Mutating an antibody Fv against a GNAT family acetyltransferase

The target is a GNAT family acetyltransferase from Bacillota: MIESAKISLNFVKKEPFTGSYKGMRYRLHKGEDEIVTTVWPEPFCYEKTADELKTVKKFELTPEGKEEAVKWLNEEYESHFVRKL

The starting Fv, with its heavy chain (HC) and light chain (LC) each numbered sequentially, is: VH: QVELVQSGAEVKKPGESLKISCKGSGYSSLFPLIGWVRQAPGKGLEWMGIINTDNSLTRYSPSFQGQVTISADKSISTAYLQWSSLKASDTAMYYCATLTLRFSVYAYWGQGTLVTVSS VL: DIALTQPASVSGSPGQSITISCTGTSSEFGEDSYLSWYQQHPGKAPKLMIYDVSERPSGVSNRFSGSKSGNTASLTISGLQAEDEADYYCSSLNARTVITVFGGGTKLTVL

Here is the predicted structure of the unmutated complex.
């Protein structure tokens, strides 16, 4: 599972944070006043992956919003990226 | 269990419009990617296009671009395939299927909608 | 148009092994493409048999195996059974465009 403690909100406010979890790639970045969170399948980076394959959700740019973003990342993993069919 | 349920068989005349549906239920309501596949009588599978219901982005096969419209209503987990003017050559079985994100594969299929267009 | 080439038909006897080939171009079989196989019985929707070249979904018999070499993918069915009589389609999806191509299909007859 993706751990909220390993993702710094202060980092996300300044730079996109990217990571991977068992075939799911993800990115958190600051939008206008929000955390924009994106997931997509491996193996390509954000820029090389078709937009049709990306799922995006926005959260408040607060510590609570980061917690919700990480909760959503884990829900997306369980819903769409579980290792086997 | 993932389940895709398609609208019933249609018998139409050339020139008529038609909109068929594909409704996801259970786990499938969590899969935003719905593709459409045509199979003419006695023929193989032909990919028509796909929609991401979360962002409404749609991609068509070059062979079907401009021939059909793929759309969705996210609030009821339903995708649509529609024609503004049917031709006899549109007679086929039409399947919807979910594209799973992890492996980019059509893992779950609807039961099919038979469309018959004849004068 | 981009097409995957499959033999129109193959046949085998119960208990034998058979292989169905699927040949494409380097663009259809590149690193950014996903390869899968589908089984279709008459009047039924296609069923996923193999994904990611060689992986089996839960509930698919280990008699079914997939492989790829160069621009040719293969579906092998060992211990052939009557219920394996069906049409089989290979498919390639491009991860950059989401464009999907199916092969022309192969009718398997069990004699």
């Amino acid at each position: 599972m993706i751990e909220s403690a390993k993702i710094s909100l202060n980092f996300v406010k300044k730079e996109p944070f990217t990571g991977s979890y068992k075939g799911m790639r993800y990115r958190l970045h600051k939008g206008e006043d929000e955390i924009v969170t994106t997931v997509w399948p491996e193996p390509f980076c954000y820029e090389k992956t078709a937009d049709e394959l990306k799922t995006v959700k926005k959260f408040e740019l607060t510590p609570e919003g980061k917690e919700e973003a990480v909760k959503w990342l884990n829900e997306e993993y369980e819903s769409h990226f579980v290792r086997k069919l | 269990q993932v389940e895709l349920v398609q609208s019933g068989a249609e018998v139409k005349k050339p020139g008529e419009s038609l909109k068929i549906s594909c409704k996801g239920s259970g786990y499938s309501s969590l899969f935003p990617l719905i593709g459409w596949v045509r199979q003419a009588p006695g023929k193989g599978l032909e990919w028509m296009g796909i929609i991401n219901t979360d962002n409404s982005l749609t991609r068509y096969s070059p062979s079907f671009q401009g021939q059909v419209t793929i759309s969705a209503d996210k609030s009821i987990s339903t995708a649509y395939l529609q024609w503004s003017s049917l031709k006899a050559s549109d007679t086929a079985m039409y399947y919807c299927a979910t594209l799973t994100l992890r492996f980019s594969v059509y893992a779950y299929w609807g039961q099919g909608t038979l469309v018959t267009v004849s004068s | 148009d981009i097409a995957l080439t499959q033999p129109a038909s193959v046949s085998g006897s119960p208990g034998q092994s058979i292989t169905i080939s699927c040949t494409g171009t380097s663009s259809e079989f590149g690193e950014d493409s996903y390869l899968s196989w589908y089984q279709q019985h008459p009047g039924k929707a296609p069923k996923l048999m193999i994904y990611d070249v060689s992986e089996r979904p839960s509930g698919v018999s280990n008699r079914f195996s997939g492989s790829k070499s160069g621009n040719t993918a293969s579906l092998t069915i060992s211990g052939l059974q009557a219920e394996d009589e069906a049409d089989y389609y290979c498919s390639s999806l491009n991860a950059r465009t989401v464009i999907t191509v199916f092969g022309g299909g192969t009718k398997l007859t069990v004699l």

All structures and binding outcomes here are computed predictions, not measurements.

1. Is the Fv a better binder with HC R to G at position 59 and HC L to W at position 99? Result: No, it is predicted to be poorer, so the starting design remains the parent, the best version so far. HC R59 forms a salt bridge with target E52, while HC L99 only grazes target L53. The variant cannot be placed reliably on the target. Losing the charge pair or adding a bulky ring could each be responsible.

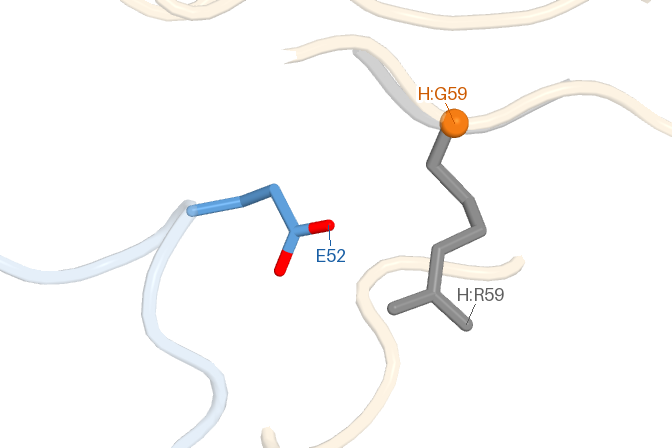
HC R to G at position 59 is overlaid on the parent's pose near target E52, with the old side chain gray, the new one orange and the target blue. Only one of the repeated predictions is pictured each time, with dashes for its possible hydrogen bonds; the description keeps to bonds found in a majority of the models.

2. With HC L to N at position 101 and LC A to W at position 95, does the Fv still hold the target as well? Result: No, it is modelled as holding less well, and the parent stays. HC L101 rests against target H80 and F81, and LC A95 against target F44. The variant has no dependable pose. Asparagine may be too polar for those rings, or tryptophan too large for its site.

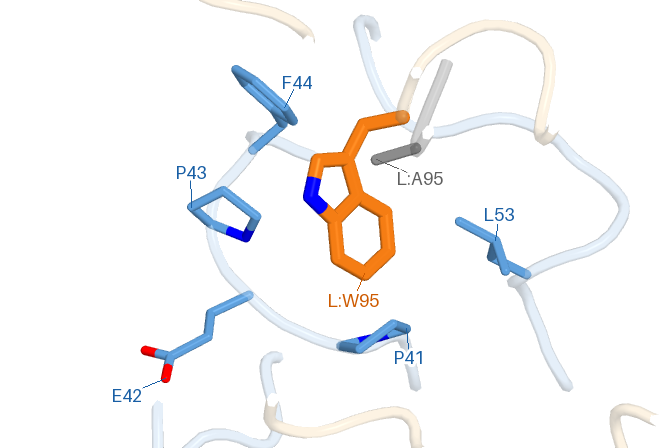
LC A to W at position 95 is shown with target P41, E42, P43, F44 and L53.

3. Is complex formation favored or disfavored by LC A to E at position 95? Result: Disfavored, by prediction, so alanine stays. The small methyl group lying against target F44 gives way to a carboxylate, and the binding geometry becomes uncertain. A charged group probably sits poorly beside this hydrophobic ring.

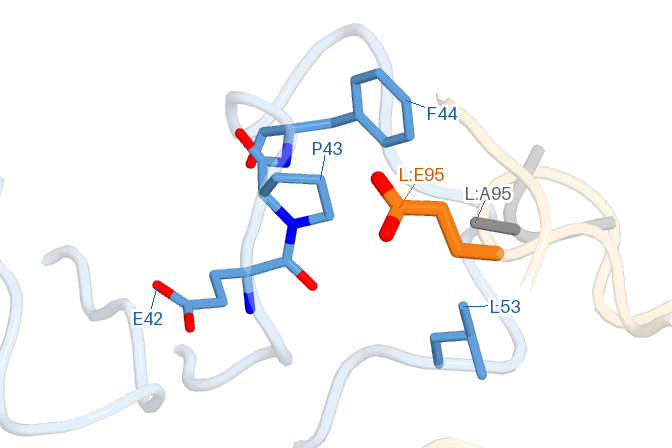
LC A to E at position 95 is overlaid on the parent's pose near target E42, P43, F44 and L53.

4. Does HC P to L at position 32 make a better or a worse binder? Result: A better one in the model, and it becomes the parent. Proline only brushes target H80, whereas leucine packs against it. HC Y27 now meets target R83, and HC S29 touches target S79 and hydrogen-bonds to its backbone. In exchange, HC L30 loses its backbone hydrogen bond to target H80, HC F103 leaves target R83, and LC D32 leaves target F44. Removing the rigid proline may let CDR-H1 settle along the target helix.

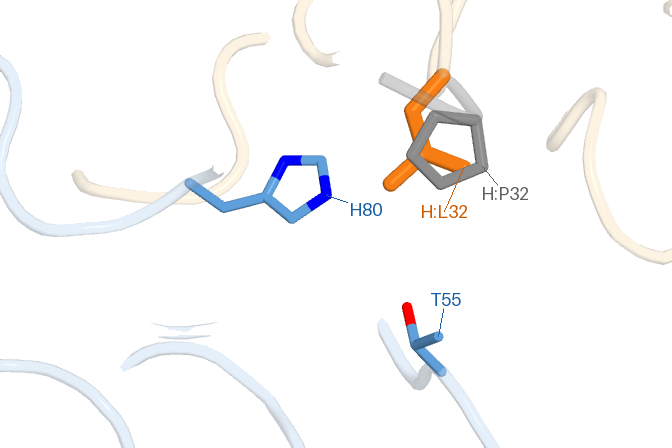
HC P to L at position 32 is shown with target T55 and H80.

5. Does HC R to L at position 59 weaken binding? Result: Yes, predicted binding is far weaker, and arginine stays. Leucine cannot replace the salt bridge to target E52, and no convincing complex emerges. This single mutation suggests that the positive charge matters, which also fits trial 1.

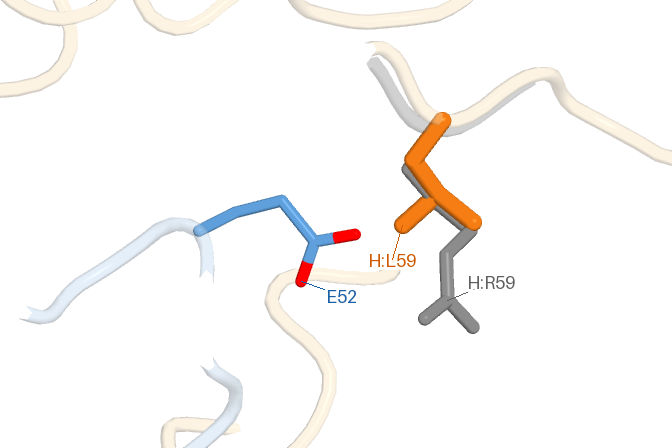
HC R to L at position 59 is overlaid on the parent's pose near target E52.

6. Are HC S to L at position 104 and LC Y to F at position 34 together a gain or a loss for binding? Result: Seemingly a gain, as computed, and both are carried forward. HC L104 packs against target L53, which serine hardly reaches. LC F34 gives up tyrosine's hydrogen bond to the target E42 backbone but stays against target P43 and F44. HC N55 gains a hydrogen bond to the target K54 backbone. Fuller hydrophobic packing is a plausible cause, though neither mutation is tested alone.

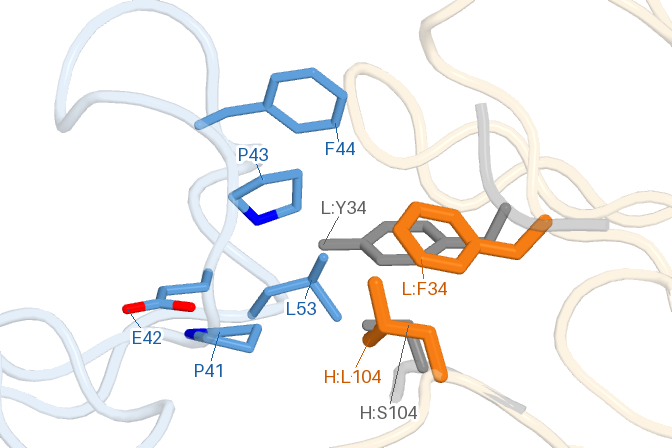
HC S to L at position 104 and LC Y to F at position 34 are shown with target P41, E42, P43, F44 and L53.

7. Is the version with LC Y to Q at position 51 a better binder than the parent? Result: No, it is predicted to be much poorer and is set aside. This framework tyrosine lies against L85, the target's last residue. With glutamine the Fv finds no reliable placement, suggesting that the leucine needs a broad, largely nonpolar partner.

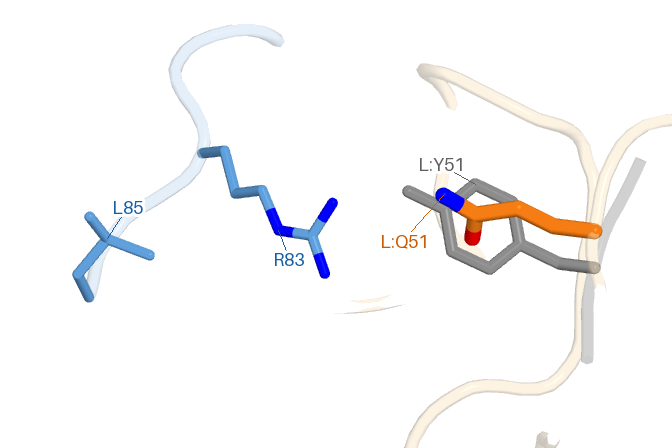
LC Y to Q at position 51 is shown with target R83 and L85.

8. Does the Fv hold on as well with LC P to F at position 57 and LC V to Y at position 98? Result: No, its predicted hold is far weaker, and neither is kept. In the parent, LC P57 contacts target L85, and LC V98 contacts target E52 and L53. Either new ring might crowd its site, but the variant's pose is too uncertain to tell.

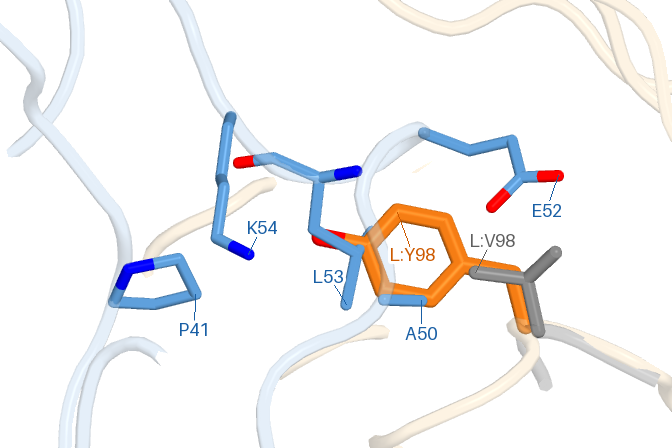
LC V to Y at position 98 is overlaid on the parent's pose near target A50, E52 and L53.

9. Do HC S to E at position 29 and HC L to P at position 32 favor or disfavor the complex? Result: They disfavor it in the model, so the parent stands. Glutamate makes no lasting contact, losing serine's hydrogen bonds with target S79 and H80, although proline still touches H80. HC L30 also leaves target R83, and HC L101 leaves target L53. Restoring proline undoes trial 4, but either mutation may contribute.

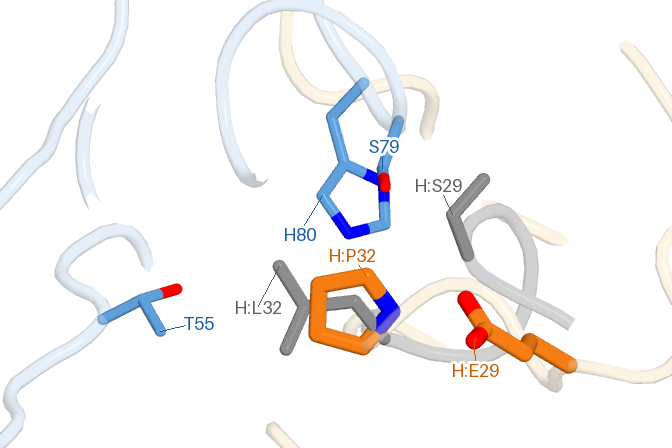
HC S to E at position 29 and L to P at position 32 are shown in the variant's pose with target T55, S79 and H80.

10. Is the binder better or worse with HC S to I at position 29 and HC L to I at position 32? Result: Far worse, by prediction, and both are dropped. The isoleucines still touch target S79 and H80, but the hydrogen bond to the S79 backbone disappears, and HC Y27 and L30 both leave target R83. New contacts elsewhere, including LC R96 with target F44, do not compensate. The missing hydroxyl or isoleucine's branching near the backbone may unsettle the loop.

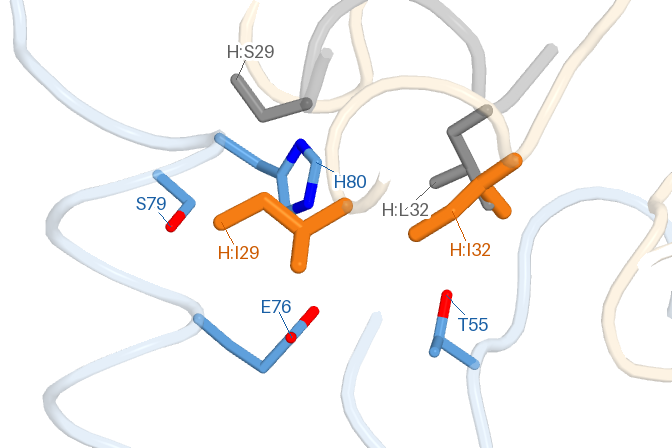
HC S to I at position 29 and L to I at position 32 are shown with target T55, E76, S79 and H80.

11. Does LC P to V at position 57 make a weaker binder? Result: No, predicted binding is about unchanged, and proline stays. Valine only skims target L85, where proline packs, and LC F34 loses contact with target F44. The position appears to tolerate another small nonpolar residue.

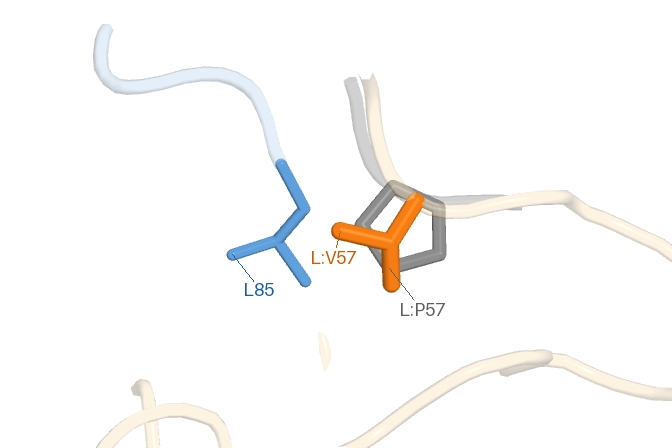
LC P to V at position 57 is shown with target L85.

12. Is LC Y to L at position 51 a gain or a loss? Result: Seemingly a loss in computed binding, so tyrosine remains. Leucine scarcely reaches target L85, and although HC A107 picks up that residue, HC L101 loses target L53. Taken with trial 7, this suggests that nonpolar character alone is insufficient and that the ring's reach matters.

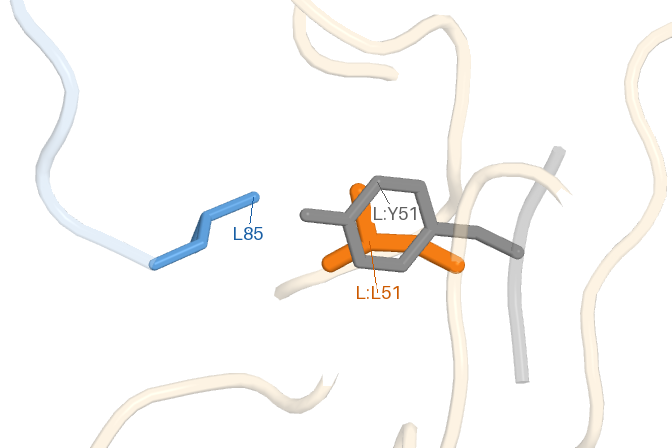
LC Y to L at position 51 is shown with target L85.

13. Does LC V to A at position 98 give a better binder than the parent? Result: Yes, it is predicted to be better and becomes the new parent. Alanine keeps valine's contact with target L53 but, in this model, not with target E52. HC N52 now packs against target E52 and HC L32 against target T55, while HC L101 leaves target L53. The smaller side chain may let the heavy chain seat more closely.

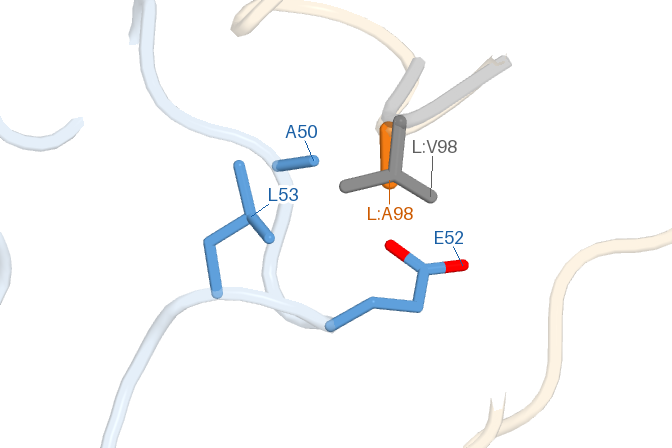
LC V to A at position 98 is shown with target A50, E52 and L53.

14. With LC D to I at position 32, does the Fv hold the target as well as before? Result: Yes, about as well in the model, and the parent is retained. Aspartate only grazes target F44, and isoleucine makes no consistent contact. Other contacts shuffle, with LC R96 replacing LC F34 on target F44, but the position itself seems peripheral.

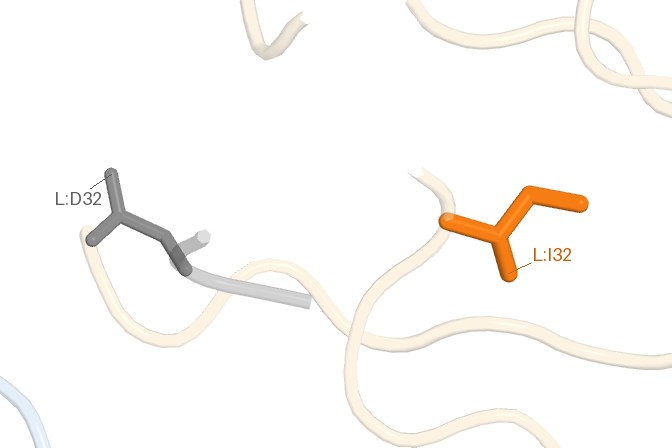
LC D to I at position 32 is shown in the variant's pose, with no target residue near enough to draw.

15. Is the complex favored or disfavored by HC I to V at position 34 and LC F to I at position 34? Result: Favored, as modelled, and both enter the parent. HC position 34 has no stable target contact before or after. LC I34 keeps phenylalanine's contact with target F44, which HC L104 now reaches too. Smaller side chains may make room for this packing, but the credit cannot be divided.

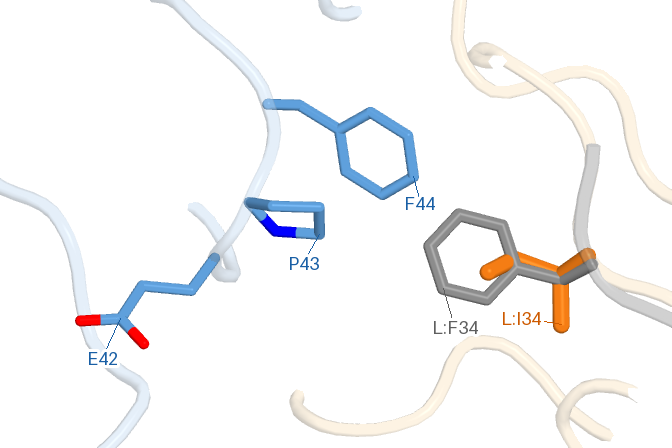
LC F to I at position 34 is shown with target E42, P43 and F44.

16. Does HC R to Y at position 102 weaken the binder? Result: Yes, it is expected to be far weaker, so arginine stays. Tyrosine lies against target G23 and F81 but lacks arginine's hydrogen bond to the F81 backbone. HC S29 also loses target S79, and HC L32 loses target T55. Arginine probably anchors the end of the target helix in a way that ring packing cannot.

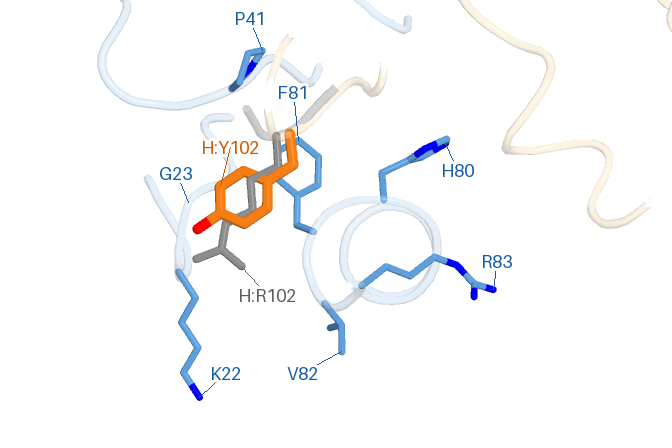
HC R to Y at position 102 is shown with target K22, G23, H80 and F81.

17. Is LC R to I at position 56 a gain or a loss for binding? Result: Seemingly neither; the prediction is a wash, and the parent stands. Arginine makes only glancing contact with target L85, and isoleucine has none that persists, so there is apparently little to lose.

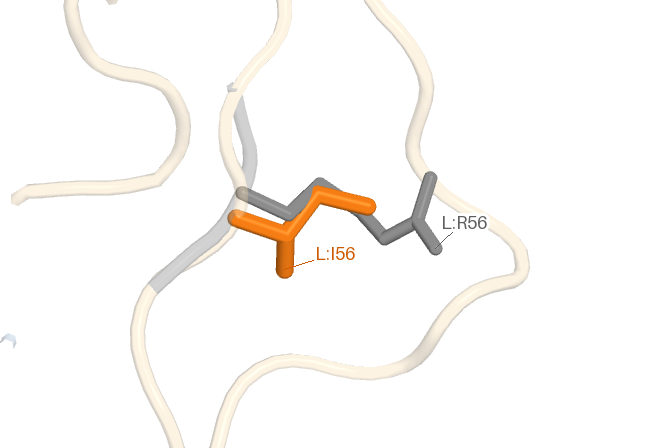
LC R to I at position 56 is shown, with no target residue near enough to draw.

18. Is the version with LC R to W at position 56 a better binder than the parent? Result: No, they are predicted to be on par, and arginine stays. Tryptophan loses the faint touch on target L85 and finds no steady partner, suggesting that this side chain lies outside the working interface.

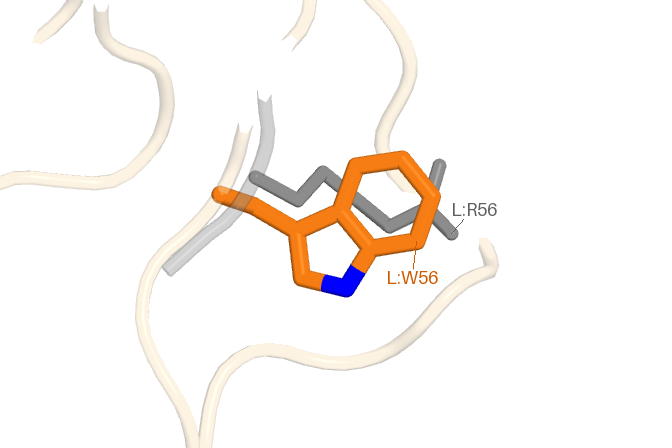
LC R to W at position 56 is shown, with no target residue near enough to draw.

The best design overall comes from trial 15 and is predicted to bind far better than the start, with a confidently modelled interface. It carries HC L32, V34 and L104, and LC I34 and A98: VH: QVELVQSGAEVKKPGESLKISCKGSGYSSLFLLVGWVRQAPGKGLEWMGIINTDNSLTRYSPSFQGQVTISADKSISTAYLQWSSLKASDTAMYYCATLTLRFLVYAYWGQGTLVTVSS VL: DIALTQPASVSGSPGQSITISCTGTSSEFGEDSILSWYQQHPGKAPKLMIYDVSERPSGVSNRFSGSKSGNTASLTISGLQAEDEADYYCSSLNARTAITVFGGGTKLTVL

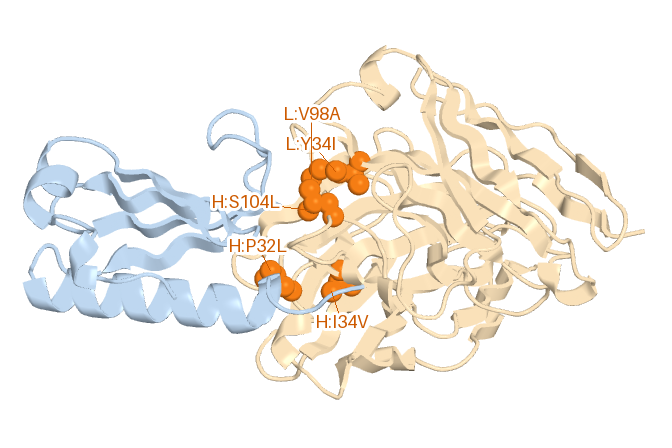
The final complex is shown with the target pale blue, the binder pale orange and side chains that differ from the start as orange spheres.

Against this target, the predictions favor polar anchors set among compact hydrophobic contacts. The anchors are HC R59, pairing with target E52, and HC R102, bonding to the target F81 backbone. Along the target helix at S79 to F81, they favor leucine at HC 32 and, on evidence from paired mutations only, serine at HC 29 and leucine at HC 101. Target F44 and L53 suit aliphatic side chains, with leucine at HC 104, isoleucine at LC 34 and small alanines at LC 95 and 98. Target L85 is best served by the ring of LC Y51.

The predictions argue against replacing either anchoring arginine or that tyrosine, against proline at HC 32 or negative charge at LC 95, and more tentatively against large rings at LC 57, 95 and 98. The substitutions tried at LC 32 and 56 make little predicted difference.